A binder for the ArnR1-like winged helix-turn-helix domain-containing protein from Nitrososphaeria faces a chemically mixed site. Acidic and basic side chains lie close together along a helix, beside nonpolar groups and a loop with exposed backbone, so a nanobody must accommodate charge and hydrophobic surface at once. Every structure and outcome described here is a prediction, and none rests on a binding measurement.

Target sequence: MAKVQNPDDNEATIPKIEDKILEILFTLSNQQTPLTSDDELRAFLTESTGSSNFDIALENLIVGGFVSRIGNDEYKITMNGIDEHSKRNNEGMLF

Starting nanobody: EVKLVESGGGLVQPGGSLRLSCAASGSNITLPFMGWYRQTPGKQRDLVADIALTLRAFYGDSVKGRFTISRDNTKNTVYLQMNSLKPEDTAVYYCYGISLSARRYWGQGTQVTVSS

Numbering is sequential along each chain. Initially, the binder's CDR2 lies against target Lys16, Asp19, Lys20 and Glu23, while CDR1 and CDR3 meet around target Phe44. Each variant is compared with the parent sequence, the best design up to that point.

## Positions 58, 59 and 100

Changing phenylalanine 58 to tyrosine, tyrosine 59 to glutamate and leucine 100 to valine is computed to be strongly unfavorable. In the parent, binder Phe58 rests on target Asp19, Lys20 and Glu23, the Tyr59 backbone hydrogen-bonds to target Lys16, and Leu100 touches target Gln31. The variant cannot be placed reliably, so the cause is unresolved.

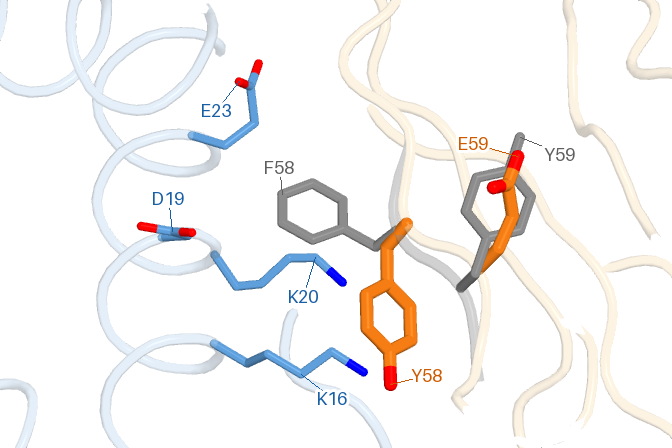
Phenylalanine 58 to tyrosine and tyrosine 59 to glutamate, overlaid on the parent pose near target Lys16, Asp19, Lys20 and Glu23, with old side chains gray, new ones orange and target residues blue. Here and below, any dashes link polar atoms that lie close in one sampled model; the discussion ignores those that don't recur across predictions.

## Position 58

Phenylalanine 58 to tryptophan underperforms in silico. The larger ring keeps the same partners, but CDR1 loses packing against target Lys20, Leu28 and Gln31. Its bulk may disturb the fit elsewhere.

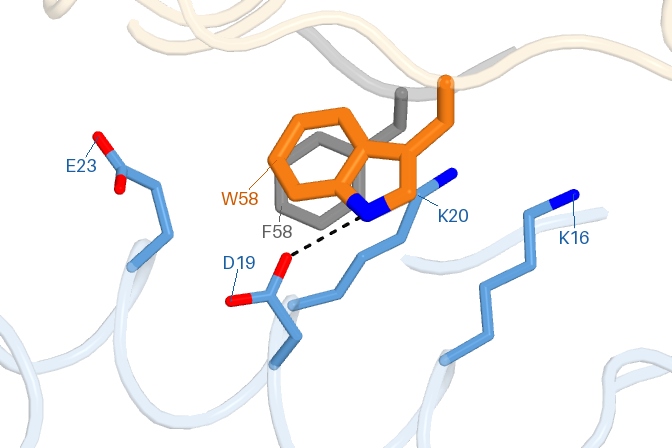
Phenylalanine 58 to tryptophan, with target Lys16, Asp19, Lys20 and Glu23.

## Positions 32, 52 and 58

A variant combining proline 32 to isoleucine, alanine 52 to phenylalanine and phenylalanine 58 to tryptophan ranks higher and becomes the parent sequence. The pose shifts. In CDR1, Ile32 keeps target Phe44 and exchanges Leu28 for Glu23, Ile24 and Thr27. In CDR2, Phe52 covers target Asp19, Lys20 and Glu23, where alanine reached only Glu23. Binder Trp58 moves onto target Pro15 and Lys16 and hydrogen-bonds to Asp19, while the framework backbone gains hydrogen bonds to target Asn10.

Phe52 plausibly takes over the old role of Phe58, as an aromatic face can lie on the methylene groups of charged side chains. Tryptophan alone was unfavorable, so the gain belongs to the combination.

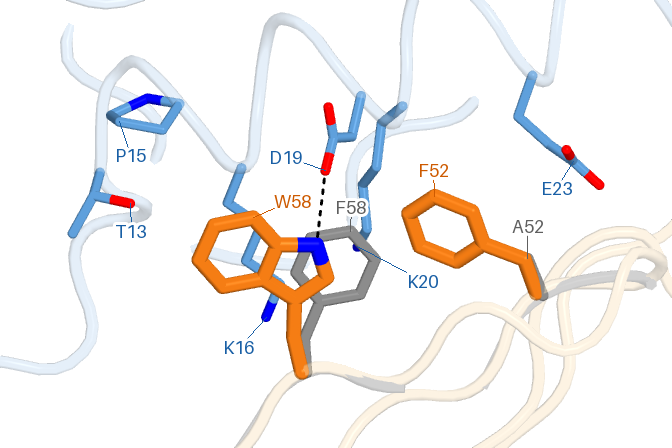
Alanine 52 to phenylalanine and phenylalanine 58 to tryptophan, with the old binder overlaid on the new pose beside target Pro15, Lys16, Asp19, Lys20 and Glu23.

## Positions 54 and 58

Threonine 54 to serine with tryptophan 58 to tyrosine ranks about level, and the parent is retained. Binder Ser54 preserves hydrogen bonds to target Glu23 and Asn89 but gives up packing on Glu23 and His85. Binder Tyr58 still hydrogen-bonds to target Asp19, although the pose shifts and the Pro15 and Asn10 contacts disappear. Keeping both hydrogen-bonding groups may explain the tolerance.

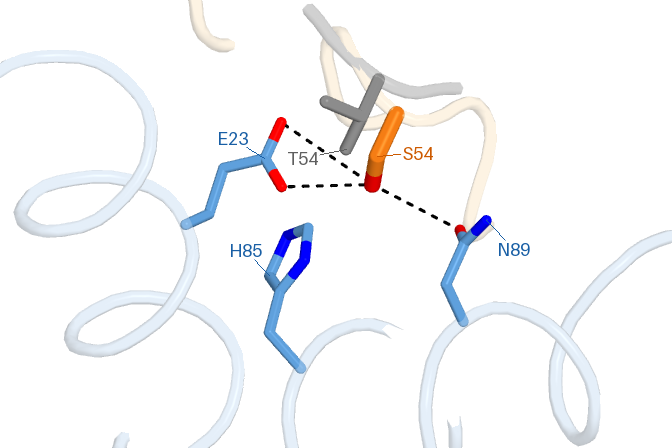
Threonine 54 to serine, with target Glu23, His85 and Asn89.

## Positions 53, 56 and 98

With leucine 53 to phenylalanine, arginine 56 to tryptophan and isoleucine 98 to leucine, the variant scores far below the parent. No dependable pose emerges. Tryptophan cannot reproduce the salt bridge from binder Arg56 to target Asp19, a plausible cost. The other replacements, beside target Glu23 and Phe44 respectively, may also contribute.

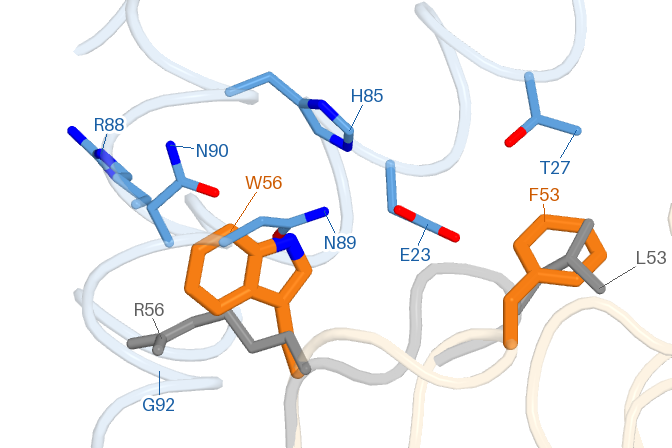
Arginine 56 to tryptophan and leucine 53 to phenylalanine, overlaid on the parent pose near target Glu23, Thr27, Arg88 and Asn89.

## Positions 50 and 56

Aspartate 50 to glutamate with arginine 56 to lysine outperforms the parent in silico, and both are carried forward. Binder Glu50 keeps the salt bridges to target Lys16 and Lys20, and in this model avoids aspartate's close approach to the like-charged target Glu47. Binder Lys56 retains the salt bridge to target Asp19 and the hydrogen bond to the Arg88 backbone. Some CDR3 packing on target Thr46 is lost. Both charges are conserved, so the benefit may lie in their placement, though neither replacement is isolated.

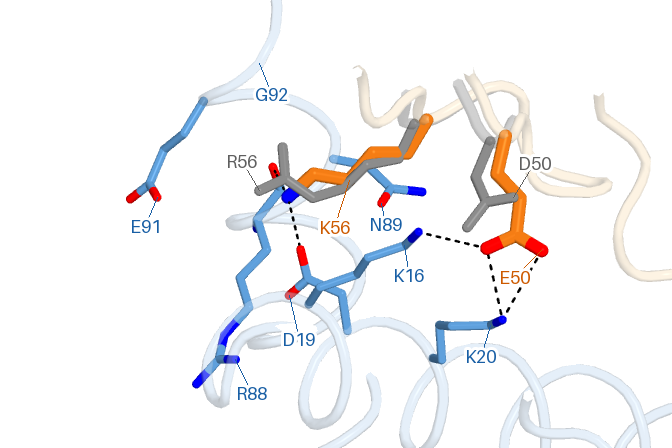
Aspartate 50 to glutamate and arginine 56 to lysine, with target Lys16, Asp19, Lys20, Arg88 and Asn89.

## Positions 33, 50 and 58

Replacing phenylalanine 33 with glutamine, glutamate 50 with glutamine and tryptophan 58 with threonine ranks much lower. The model finds no convincing complex. The variant removes the ring lying on target Lys20, Glu23 and Ile24, the charge paired with Lys16 and Lys20, and the indole beside Pro15. Any of these losses could matter.

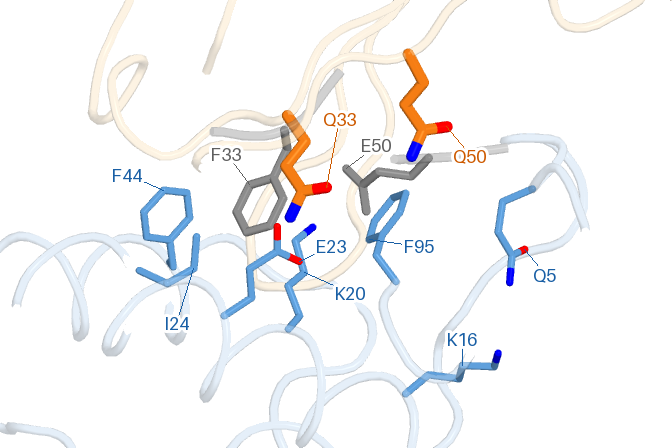
Phenylalanine 33 to glutamine and glutamate 50 to glutamine, with target Lys16, Lys20, Glu23 and Ile24.

## Positions 32, 56 and 102

Isoleucine 32 to proline, lysine 56 to arginine and alanine 102 to proline together underperform by a wide margin in silico. In a shifted pose, binder Pro32 only grazes the surface that isoleucine covered. Binder Arg56 keeps its salt bridge to target Asp19 but loses Arg88 and Asn89, and Pro102 trades target Ala43 for Glu40. Poorer packing at position 32 is one possible cause.

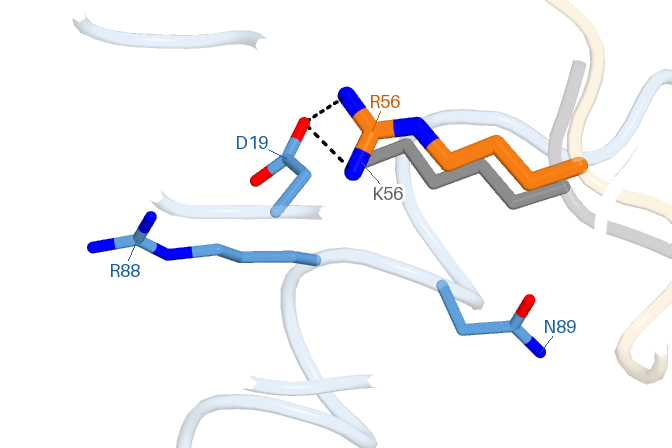
Lysine 56 to arginine, with target Asp19, Arg88 and Asn89.

## Position 104

Arginine 104 to lysine, in CDR3, is computed to be favorable and enters the parent sequence. Lysine keeps the hydrogen bond to the backbone of target Ala43 and packs on Thr46, while giving up the Leu45 hydrogen bond and the Glu47 salt bridge. Binder Phe33 regains target Phe44, and framework Tyr37 now packs on and hydrogen-bonds to target Thr46. The slimmer side chain may let this target loop sit closer, outweighing the lost ion pair.

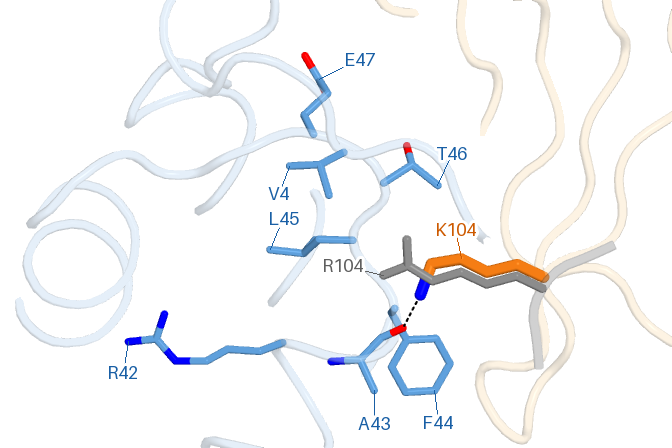
Arginine 104 to lysine, with target Ala43, Phe44, Leu45, Thr46 and Glu47.

## Positions 31, 50 and 52

The combination of leucine 31 to asparagine, glutamate 50 to aspartate and phenylalanine 52 to serine scores far below the parent. Its placement is too uncertain to interpret. Binder Leu31 had no stable target contact, and Asp50 formed salt bridges in earlier designs, so suspicion falls on losing the ring over target Asp19, Lys20 and Glu23.

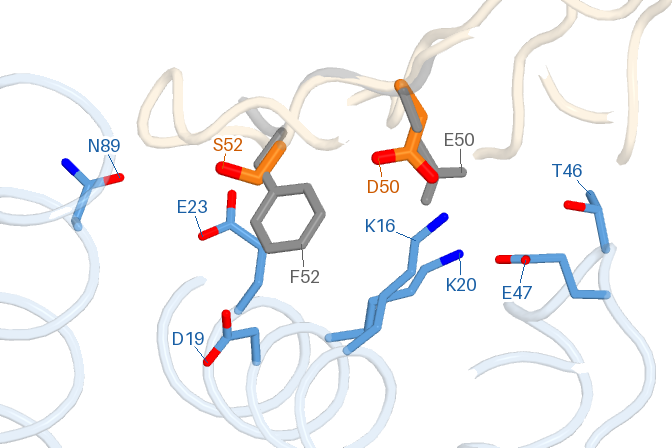
Glutamate 50 to aspartate and phenylalanine 52 to serine, overlaid on the parent pose near target Lys16, Asp19, Lys20 and Glu23.

## Positions 52, 53 and 55

Phenylalanine 52 to isoleucine, leucine 53 to tyrosine and leucine 55 to tyrosine are jointly computed to be very unfavorable. The pose shifts, and binder Ile52 touches target Glu23 and Ile24 but leaves Asp19 and Lys20. Binder Tyr53 loses the backbone hydrogen bond to target Glu23, and position 55 still has no lasting contact. The added rings apparently fail to compensate.

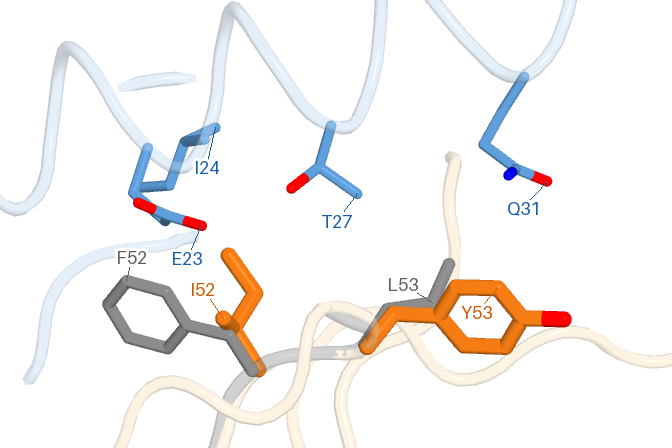
Phenylalanine 52 to isoleucine and leucine 53 to tyrosine, with the old binder overlaid on the new pose beside target Glu23, Ile24, Thr27 and Gln31.

## Positions 52 and 99

A variant carrying phenylalanine 52 to leucine and serine 99 to isoleucine ranks far lower. Binder Leu52 reaches only target Glu23, and the hydrogen bonds from Lys56 to target Arg88 and from Trp58 to target Asp19 disappear. Position 99 skims target Phe44 either way, which suggests that the ring at 52 helps seat its neighbors.

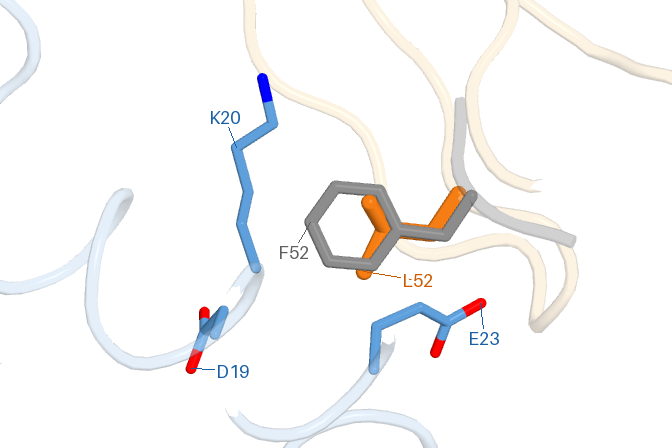
Phenylalanine 52 to leucine, with target Asp19, Lys20 and Glu23.

## Positions 33 and 56

Phenylalanine 33 to tyrosine with lysine 56 to asparagine underperforms markedly in silico. As the pose shifts, binder Tyr33 leaves target Lys20, Glu23 and Ile24 and hydrogen-bonds to the backbone of Phe44 and Thr46. Binder Asn56, shorter and neutral, exchanges the salt bridge to target Asp19 for a hydrogen bond to Glu23. The new hydrogen bonds seem a poor substitute for the original packing and ion pair.

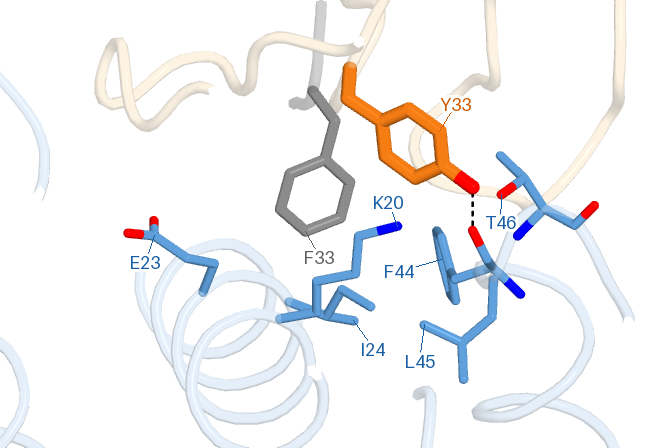
Phenylalanine 33 to tyrosine, with target Lys20, Glu23, Ile24, Phe44 and Thr46.

## Position 53

Leucine 53 to valine is computed to be roughly neutral, and the parent keeps leucine. Both residues hydrogen-bond to target Glu23 through their backbone, which probably explains why a smaller aliphatic side chain is tolerated.

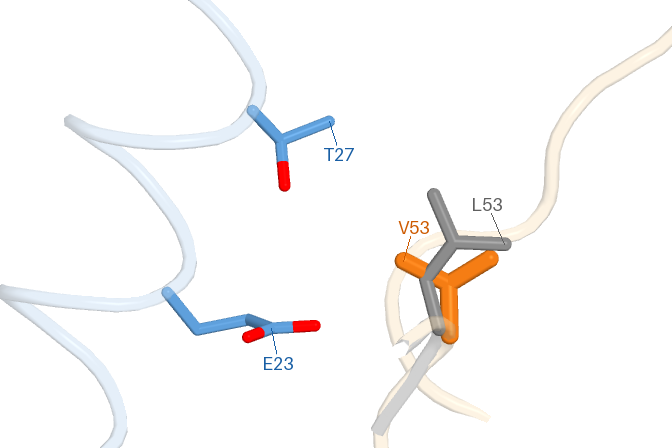
Leucine 53 to valine, with target Glu23 and Thr27.

## Positions 52, 99 and 104

Changing phenylalanine 52 to methionine, serine 99 to asparagine and lysine 104 to glycine scores far below the parent. Binder Met52 retains only target Glu23, and position 99 remains peripheral. Binder Gly104 makes no steady contact, and Tyr37 releases target Thr46. Both the helix and loop contacts thin out, so either could be responsible.

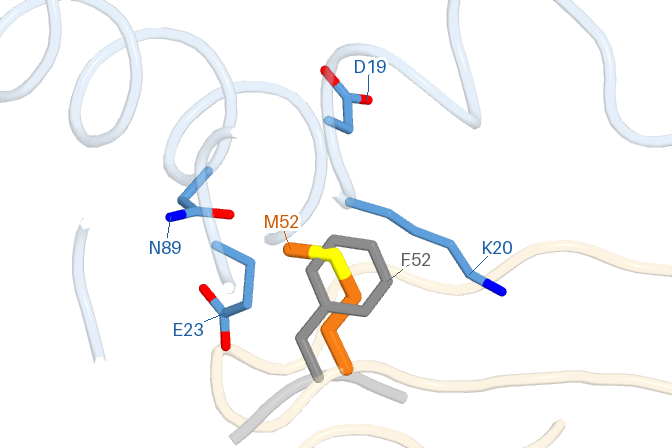
Phenylalanine 52 to methionine, with target Asp19, Lys20, Glu23 and Asn89.

## Positions 33, 58 and 96

Phenylalanine 33 to lysine, tryptophan 58 to valine and tyrosine 96 to leucine give a variant that ranks much lower. No trustworthy pose is obtained. Aromatic contacts with both the target helix and Thr46 are removed, and binder Lys33 would bring a positive charge near target Lys20. These effects cannot be separated.

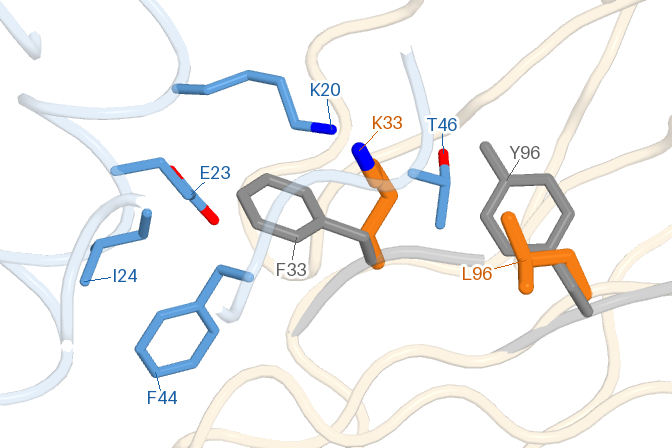
Phenylalanine 33 to lysine and tyrosine 96 to leucine, overlaid on the parent pose near target Lys20, Ile24, Phe44 and Thr46.

## Positions 96 and 98

Tyrosine 96 to phenylalanine with isoleucine 98 to phenylalanine is computed to be strongly unfavorable. Both CDR3 residues lose target Thr46, although binder Phe98 still touches target Phe44. The pose shifts and the framework hydrogen bonds to target Asn10 vanish. The missing hydroxyl or the added bulk may spoil the fit against the loop.

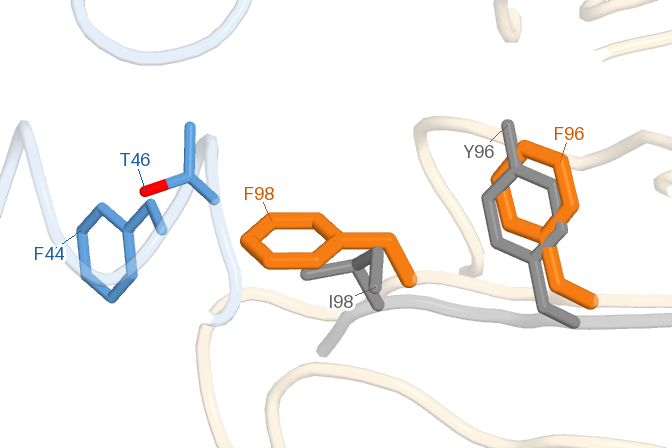
Tyrosine 96 to phenylalanine and isoleucine 98 to phenylalanine, with target Phe44 and Thr46.

## The resulting design

The best design carries Ile32, Glu50, Phe52, Lys56, Trp58 and Lys104. It ranks far above the starting nanobody, and its interface is predicted with confidence.

Final sequence: EVKLVESGGGLVQPGGSLRLSCAASGSNITLIFMGWYRQTPGKQRDLVAEIFLTLKAWYGDSVKGRFTISRDNTKNTVYLQMNSLKPEDTAVYYCYGISLSARKYWGQGTQVTVSS

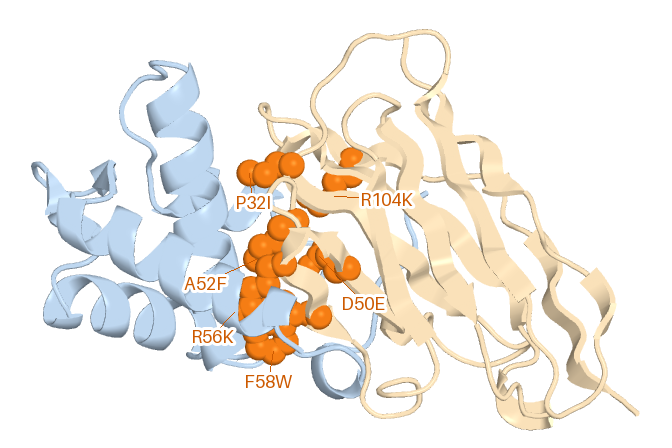
The final complex, with the target pale blue, the binder pale orange and side chains that differ from the start as orange spheres.

## What the target asks of a binder

The predictions favor nonpolar cover over the charged helix: isoleucine at binder position 32 and phenylalanine at 33, both reaching target Ile24 and Phe44, and phenylalanine at 52 across target Asp19, Lys20 and Glu23. Alongside Phe52, position 58 suits an aromatic residue that can hydrogen-bond to target Asp19. Complementary charges flank this packing, with binder Glu50 facing target Lys16 and Lys20, although it remains near the like-charged Glu47, and binder Lys56 facing target Asp19.

Against the target loop around Thr46, the models prefer lysine to arginine at binder position 104, supported by Tyr37, Tyr96 and Ile98. Position 53 tolerates valine, and position 54 appears to accept either small hydroxyl residue.

The predictions disfavor variants that remove the ring at 52, add polarity at 33, neutralize 50 or 56, or place phenylalanine at both 96 and 98. Because these replacements were made in combination, the warnings apply less certainly to any one alone.